The target is a DUF1877 family protein from Gimesia.

Target sequence: MGVTSGFRRLSTEDLSRLTEDAAAFESECRNYDTPDYLDMDKAGIELIFILDPVSMEFDTTEIEDTFPGLMDVLAGGAPVHEKIDLGYGPARVIPAESLRESLEEMASLTQEQFTELALSNEILSEMLMCELEESMIQEYHWPYLQSLSEFLRESLDQGMTVIRY

Starting binder sequence: GLEELARAVEAYNGSKAKLAKLVLRQLKKVQQFIDESDGGEERDPFKHMFNVLARRLKKFQGQ

The predicted pose of the binder on its target:
């Protein structure tokens, strides 16, 4: 899977300014050489499907996200400058509540639980066109999830807004 | 496409009905990426994901 994504943190002042200036927004977003940008490589998209509970038992009547905060972080949010395509659509602003919820979810998830979750869905390797074996989950996906956790915690501690693109 | 698959899942009451709904939810997420991309051929990974999920969904309904 060749799809990459990442996260950028911005002060409230910067986001307000850039919301009013599309050219400046695009230029700032394309400057990847900054500690304020977290490159998730291919893991950002792949984690969406690893963390989706496809293998749930089929005796429940409604299907709830197991990680609703993380799903919002990885796949949700409201668009900013809808006409600027930064790769796979516009950047999306992630609500602060979703950041906090995702941190609680990640704190309760062990590497062993994450590995078991990723291995439980046999279609993932075909869907993602990668060999989703224990070593890759533990040496690639899990460290990227930890990097995301650290980045989001730092962003909240600094009162910053997070966008995904 | 996705509308046709959604109607089929809605009508399906077999033993894998819940799993079919889960796969449809993933299809909707993938469709959002397809709709939001600029449509370049280099972006076909999402179309691949769609096709894999759609094939699995049809397999459930054929059982």
């Amino acid at each position: 899977m060749g799809v990459t994504s990442g996260f950028r943190r911005l002060s409230t002042e910067d986001l307000s300014r850039l919301t009013e200036d599309a050219a400046a927004f695009e230029s700032e977003c394309r400057n990847y050489d900054t500690p304020d940008y977290l490159d998730m490589d291919k893991a950002g998209i792949e984690l969406i499907f690893i963390l989706d509970p496809v293998s749930m038992e089929f005796d429940t009547t409604e299907i709830e996200d197991t990680f609703p905060g993380l799903m919002d972080v990885l796949a949700g949010g409201a668009p900013v400058h809808e006409k600027i395509d930064l790769g796979y659509g516009p950047a999306r602003v992630i609500p602060a509540e979703s950041l906090r919820e995702s941190l609680e979810e990640m704190a309760s998830l062990t590497q062993e639980q994450f590995t078991e979750l990723a291995l439980s869905n046999e279609i993932l390797s075909e869907m993602l066109m990668c060999e989703l074996e224990e070593s890759m989950i533990q040496e690639y996906h899990w460290p990227y999830l930890q990097s995301l956790s650290e980045f989001l915690r730092e962003s909240l501690d600094q009162g910053m807004t997070v966008i995904r693109y | 496409g996705l509308e046709e698959l959604a109607r089929a899942v809605e009508a399906y009451n077999g033993s894998k009905a819940k799993l079919a709904k889960l796969v449809l939810r993933q299809l909707k997420k993938v469709q959002q990426f397809i709709d939001e991309s600029d449509g370049g051929e280099e972006r076909d990974p999402f179309k691949h994901m769609f096709n894999v999920l759609a094939r699995r969904l049809k397999k459930f309904q054929g059982q």

All structures and binding outcomes described here are computed rather than measured.

## Mutant 1

What happens on mutating the binder's arginine 25 to tyrosine, in helix 2?

Result: The mutant is less likely to bind, by the model. Arg25 forms salt bridges with target Asp52 and Asp65. The mutant cannot be placed reliably, but losing positive charge beside these acids is a plausible cause.

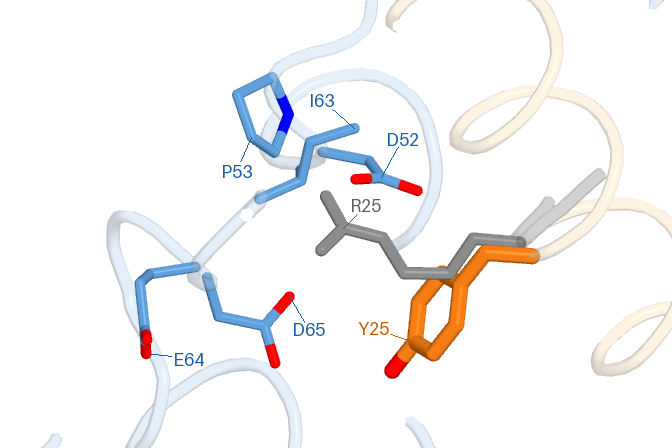
Arginine 25 (gray) to tyrosine (orange), overlaid on the earlier pose, with target residues including Asp52 and Asp65 in blue. Only one of the repeated predictions is pictured each time, with dashes for its possible hydrogen bonds; the text follows the consensus of the predictions, so the two can differ.

## Mutant 2

How does binder arginine 25 to phenylalanine compare with the start?

Result: It is a predicted loss. The pose is uncertain, but neither aromatic ring can form arginine's salt bridges, suggesting that charge matters here.

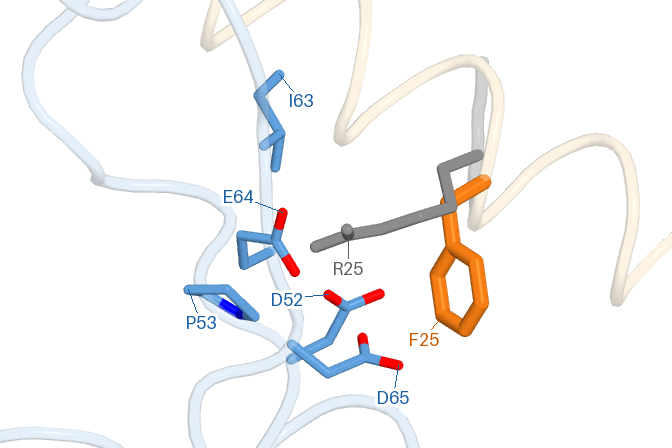
Arginine 25 to phenylalanine, overlaid on the earlier pose near target Asp52 and Asp65.

## Mutant 3

What does valine 30 to phenylalanine do in binder helix 2?

Result: It is expected to reduce affinity. Val30 rests against target Phe49. A ring may crowd that spot, though there is no dependable pose to show it.

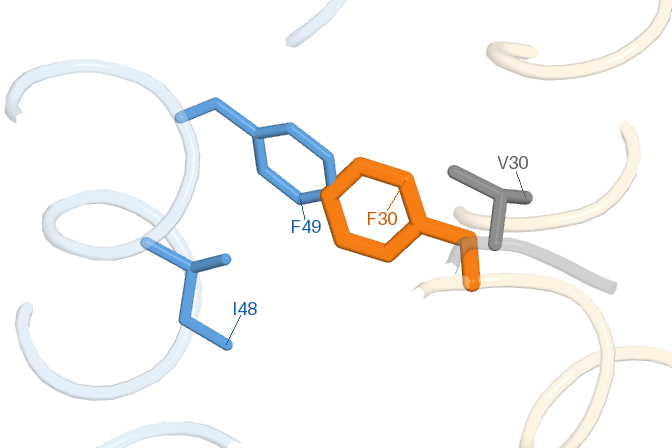
Valine 30 to phenylalanine, overlaid on the earlier pose beside target Ile48 and Phe49.

## Mutant 4

What if the binder combines lysine 29 to arginine in helix 2 with proline 45 to tyrosine in helix 3?

Result: A large predicted gain makes this the current lead. Arg29 keeps the salt bridge to target Asp52 and adds contact with Met71. Where Pro45 touches only target Val3, Tyr45 also reaches Met1, Gly2, Leu128 and Met129, and hydrogen-bonds to the Leu128 backbone. Covering this largely nonpolar patch probably helps, but neither mutation is tested alone.

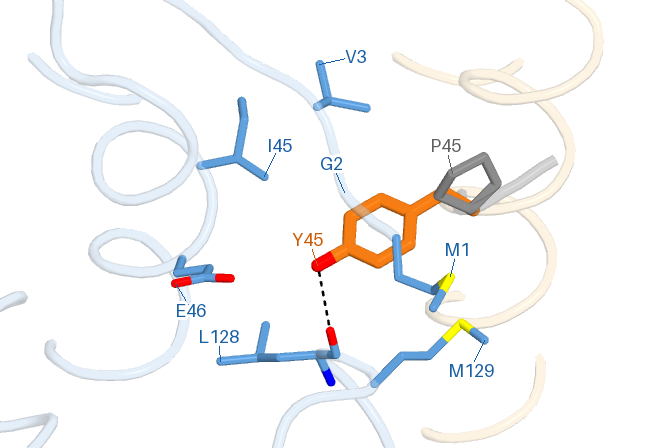
Proline 45 to tyrosine, with target Met1, Val3, Leu128 and Met129.

## Mutant 5

How does glutamate 36 to alanine, in binder helix 2, affect the current lead?

Result: The mutation is predicted to be deleterious. Glu36 touches target Pro90 and pairs with Arg92, whereas alanine meets only Tyr88. That contact seems a poor exchange for the salt bridge.

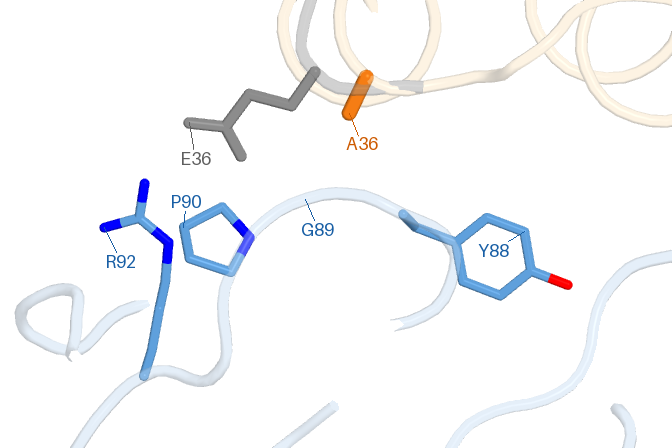
Glutamate 36 to alanine, near target Tyr88, Pro90 and Arg92.

## Mutant 6

What follows from glutamine 32 to tryptophan plus glutamate 36 to aspartate, both in binder helix 2?

Result: Affinity is expected to fall sharply. Trp32, like the glutamine, only grazes the target. Asp36 keeps the bridge to target Arg92 and trades Pro90 for Tyr88 and Gly89, while binder Phe33 loses Tyr88. These contacts do not readily explain so large a drop.

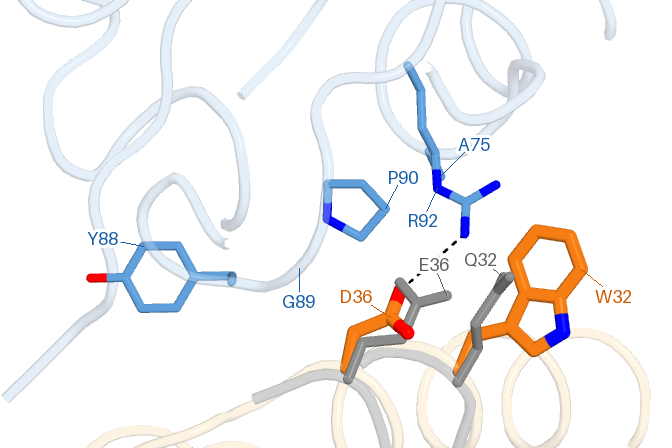
Glutamine 32 to tryptophan and glutamate 36 to aspartate, with target Ala75, Tyr88 and Arg92.

## Mutant 7

Does valine 52 to leucine, in binder helix 3, matter?

Result: The model makes binding less likely. Both side chains touch target Glu126 and Met127, but Ile123 loses contact with binder positions 52 and 56. The shorter valine appears to fit better.

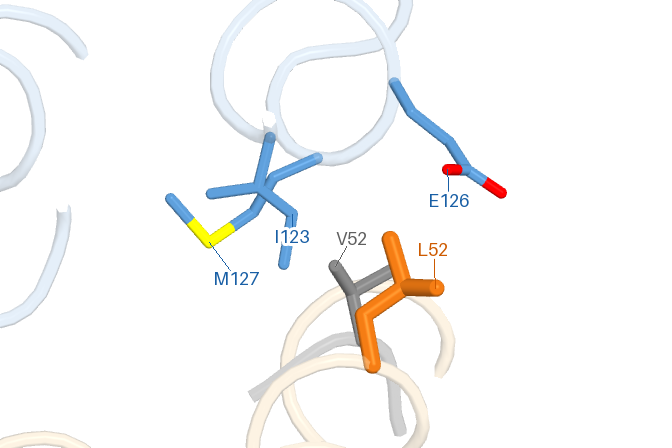
Valine 52 to leucine, beside target Ile123, Glu126 and Met127.

## Mutant 8

How does the binder fare with glutamine 26 to isoleucine and glutamine 32 to asparagine, in helix 2?

Result: The predicted loss is large. Gln26 hydrogen-bonds to target Asp52 and the Ile48 backbone, while Gln32 merely brushes target Arg92. Isoleucine's side chain cannot make those bonds, but with two mutations and no trustworthy pose, this explanation is tentative.

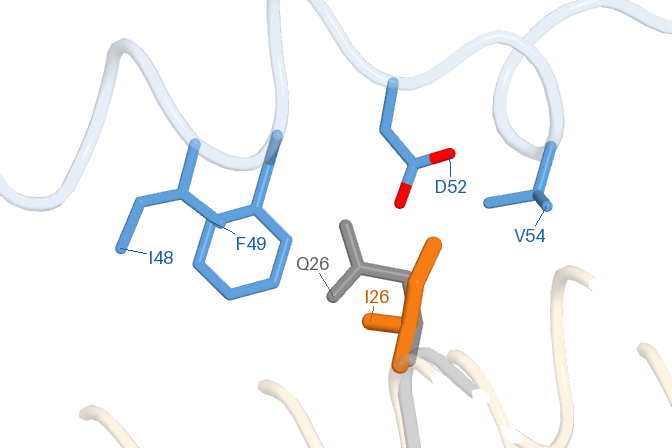
Glutamine 26 to isoleucine, overlaid on the earlier pose near target Ile48 and Asp52.

## Mutant 9

What about binder glutamine 26 to leucine, together with lysine 16 to histidine in a loop?

Result: The pair is predicted to be strongly deleterious. Leu26 still lies against target Phe49, Asp52 and Val54 but lacks glutamine's hydrogen bonds, a possible cause. Binder Tyr45 also loses target Leu128. His16 skims target Thr60, where Lys16 has no stable contact.

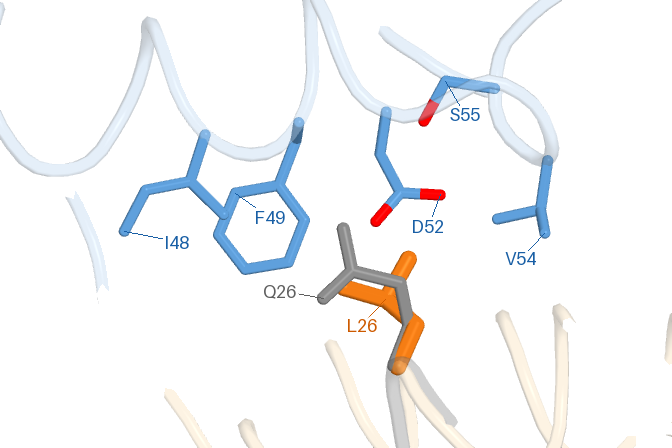
Glutamine 26 to leucine, with target Phe49, Asp52 and Val54.

## Mutant 10

What is the effect of binder arginine 29 to histidine with tyrosine 45 to valine?

Result: Binding is far less likely, by the model. His29 gives up the salt bridge to target Asp52 and the Met71 contact, touching Ala75 instead. Val45 retains only target Met1 and Val3. Lost charge and reduced coverage may both contribute.

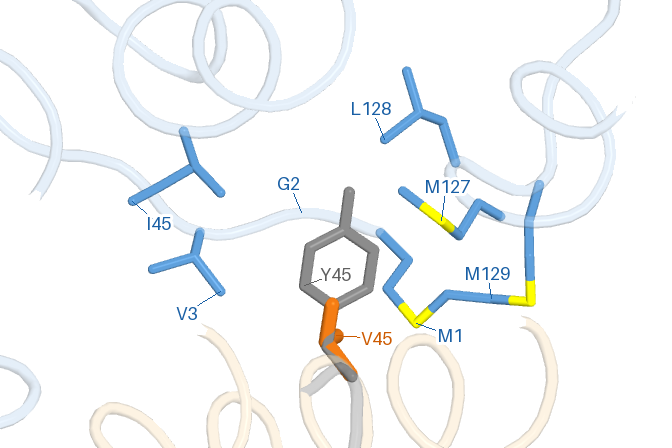
Tyrosine 45 to valine, near target Met1, Val3, Leu128 and Met129.

## Mutant 11

What does arginine 56 to tyrosine do in binder helix 3?

Result: It is expected to enhance affinity and joins the current lead. Tyr56 keeps contact with target Ile123 but drops arginine's salt bridge to Glu57 and hydrogen bond to the Val54 backbone. Binder Gln26 shifts its bond with target Asp52 to the backbone. A ring may suit the nonpolar Ile123, but the contacts alone leave the gain unexplained.

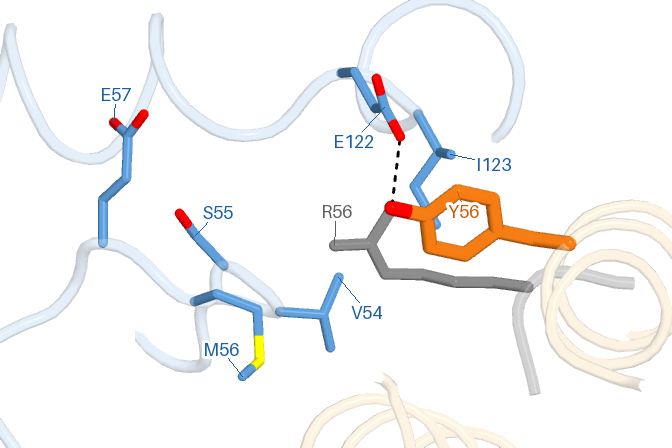
Arginine 56 to tyrosine, with target Val54, Glu57 and Ile123.

## Mutant 12

How does the binder respond to valine 23 to leucine in helix 2 and aspartate 38 to histidine in a loop?

Result: The pair is predicted to be roughly neutral and is not kept. Leu23 touches target Val54 as valine does. His38 replaces a close approach of like charges at target Asp85 with an extra hydrogen bond. The two effects may be small or may cancel.

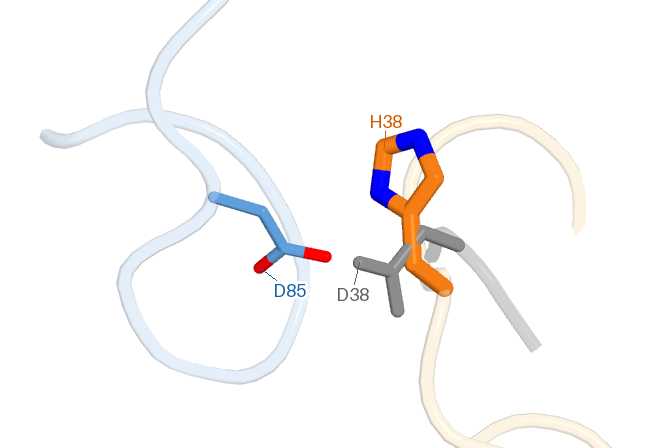
Aspartate 38 to histidine, beside target Asp85.

## Mutant 13

What happens with binder valine 23 to asparagine?

Result: This is a predicted loss. Binder positions 23 and 19 both lose contact with target Val54, suggesting that a polar side chain disrupts this small hydrophobic cluster.

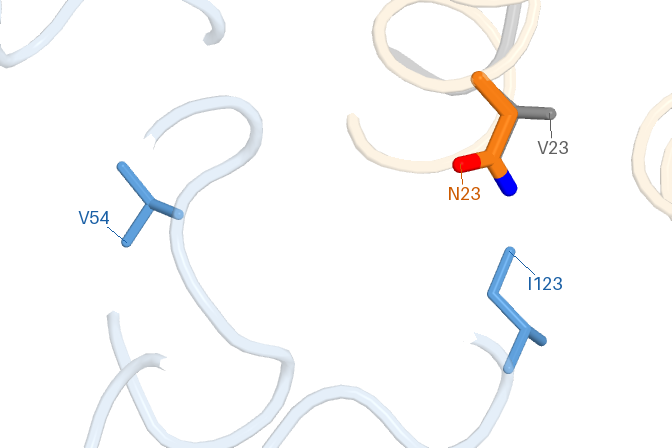
Valine 23 to asparagine, near target Val54 and Ile123.

## Mutant 14

What if leucine 22 to glutamate, in binder helix 2, accompanies histidine 48 to leucine, in helix 3?

Result: They are expected to reduce affinity greatly. The binder adopts a different pose: Leu22 grazes target Val54 and Ile63, but Glu22 meets Ala75 and pairs with Arg164. Leu48 keeps target Met129 while losing Met127 and histidine's hydrogen bond to the Glu126 backbone. Either mutation could drive the shift.

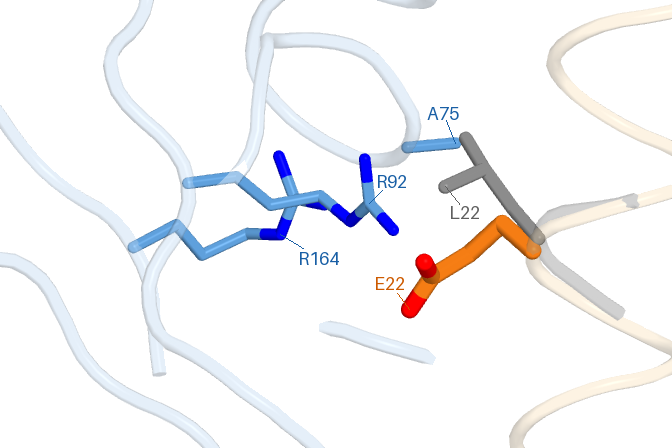
Leucine 22 to glutamate, with the old binder overlaid on the new pose near target Ala75 and Arg164.

## Mutant 15

How does binder aspartate 38 to serine fare?

Result: Predicted to be beneficial, it enters the current lead. Ser38 preserves the backbone hydrogen bond to target Asp85 and adds another hydrogen bond. Removing charge repulsion probably helps. Histidine removes it too, so its bulk or the accompanying Leu23 may offset that benefit.

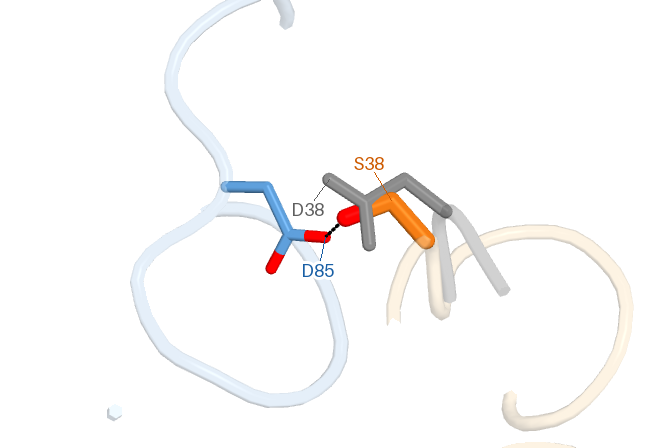
Aspartate 38 to serine, beside target Asp85.

## Mutant 16

What comes of binder leucine 22 to valine plus phenylalanine 60 to valine, the latter in helix 3?

Result: The mutant is more likely to bind, by the model, and becomes the current lead. Val22 settles against target Ile63, whereas leucine only brushes the surface. Val60 retains contact with target Met56. Binder Lys18 gains target Ile63 and Gln26 regains contacts with Asp52, although Tyr45 loses Leu128. Closer packing may help, but the mutations cannot be credited separately.

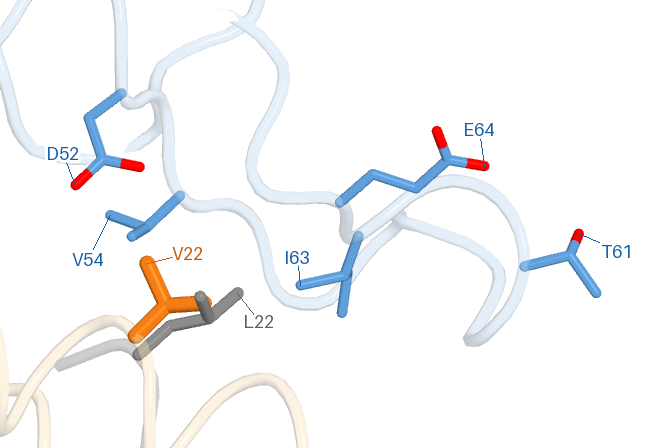
Leucine 22 to valine, with target Val54, Ile63 and Glu64.

## Mutant 17

What do binder glutamine 26 to arginine and tyrosine 45 to isoleucine do together?

Result: They bring a large predicted loss. Arg26 gains a salt bridge to target Asp52 but leaves Phe49, and Ile45 no longer reaches target Met129. Added charge pairing apparently fails to make up for the lost packing.

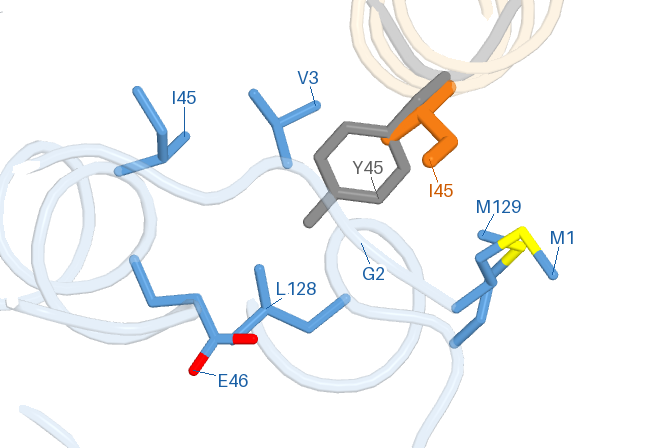
Tyrosine 45 to isoleucine, near target Met1, Val3 and Met129.

## Mutant 18

What is the effect of phenylalanine 46 to isoleucine with methionine 49 to glycine, in binder helix 3?

Result: The combination is predicted to be highly deleterious. Ile46 keeps target Val3 and Tyr88 but loses Ile45. Met49 lies against target Phe49 and Met127, while glycine scarcely reaches Met127. The pair probably hollows out the hydrophobic interface, and glycine may also destabilize the helix.

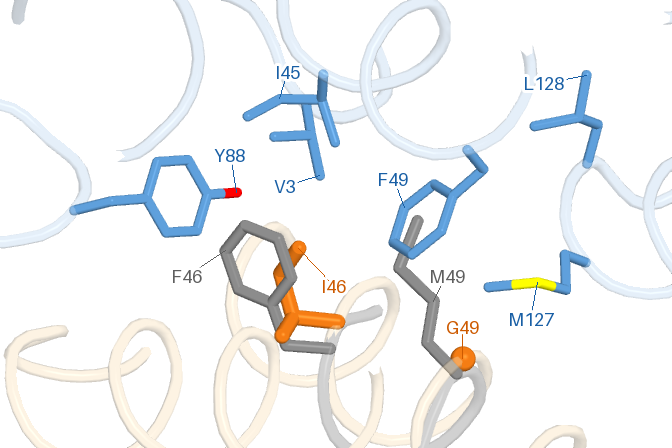
Phenylalanine 46 to isoleucine and methionine 49 to glycine, with target Ile45, Phe49 and Met127.

## What the target wants

The best design overall is mutant 16, which carries Val22, Arg29, Ser38, Tyr45, Tyr56 and Val60. By the model, it is far more likely to bind than the start.

Final binder sequence: GLEELARAVEAYNGSKAKLAKVVLRQLKRVQQFIDESSGGEERDYFKHMFNVLARYLKKVQGQ

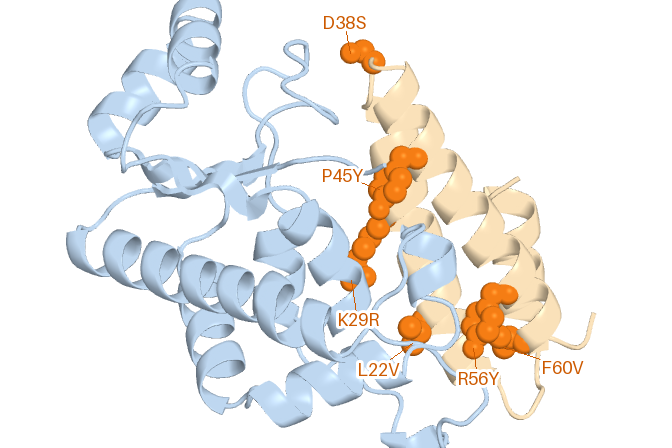
The final complex, with the target pale blue, the binder pale orange and side chains that differ from the start as orange spheres.

The predictions favor a snug hydrophobic center, with binder Val30 and Met49 on target Phe49, Phe46 on target Ile45, and Val52 on target Ile123. They also favor binder Tyr45 spanning the target's N terminus and Met129, nonpolar Val22 and Val23 against target Ile63 and Val54, and Tyr56, which in the final model lies along target Val54, Met56, Glu122 and Ile123.

Around this center, the preferred binder residues are polar partners: Arg25, Arg29 and Gln26 for target Asp52, Glu36 for target Arg92, His48 for the target's Glu126 backbone, and a small, neutral Ser38 for target Asp85. Support at binder positions 22, 26, 29, 45, 46, 48, 49 and 60 comes only from paired mutations.

The predictions argue against aromatic rings at binder positions 25 and 30, leucine at 52, asparagine at 23, replacing Gln26 or Glu36, and shrinking the side chains at 45, 46 and 49.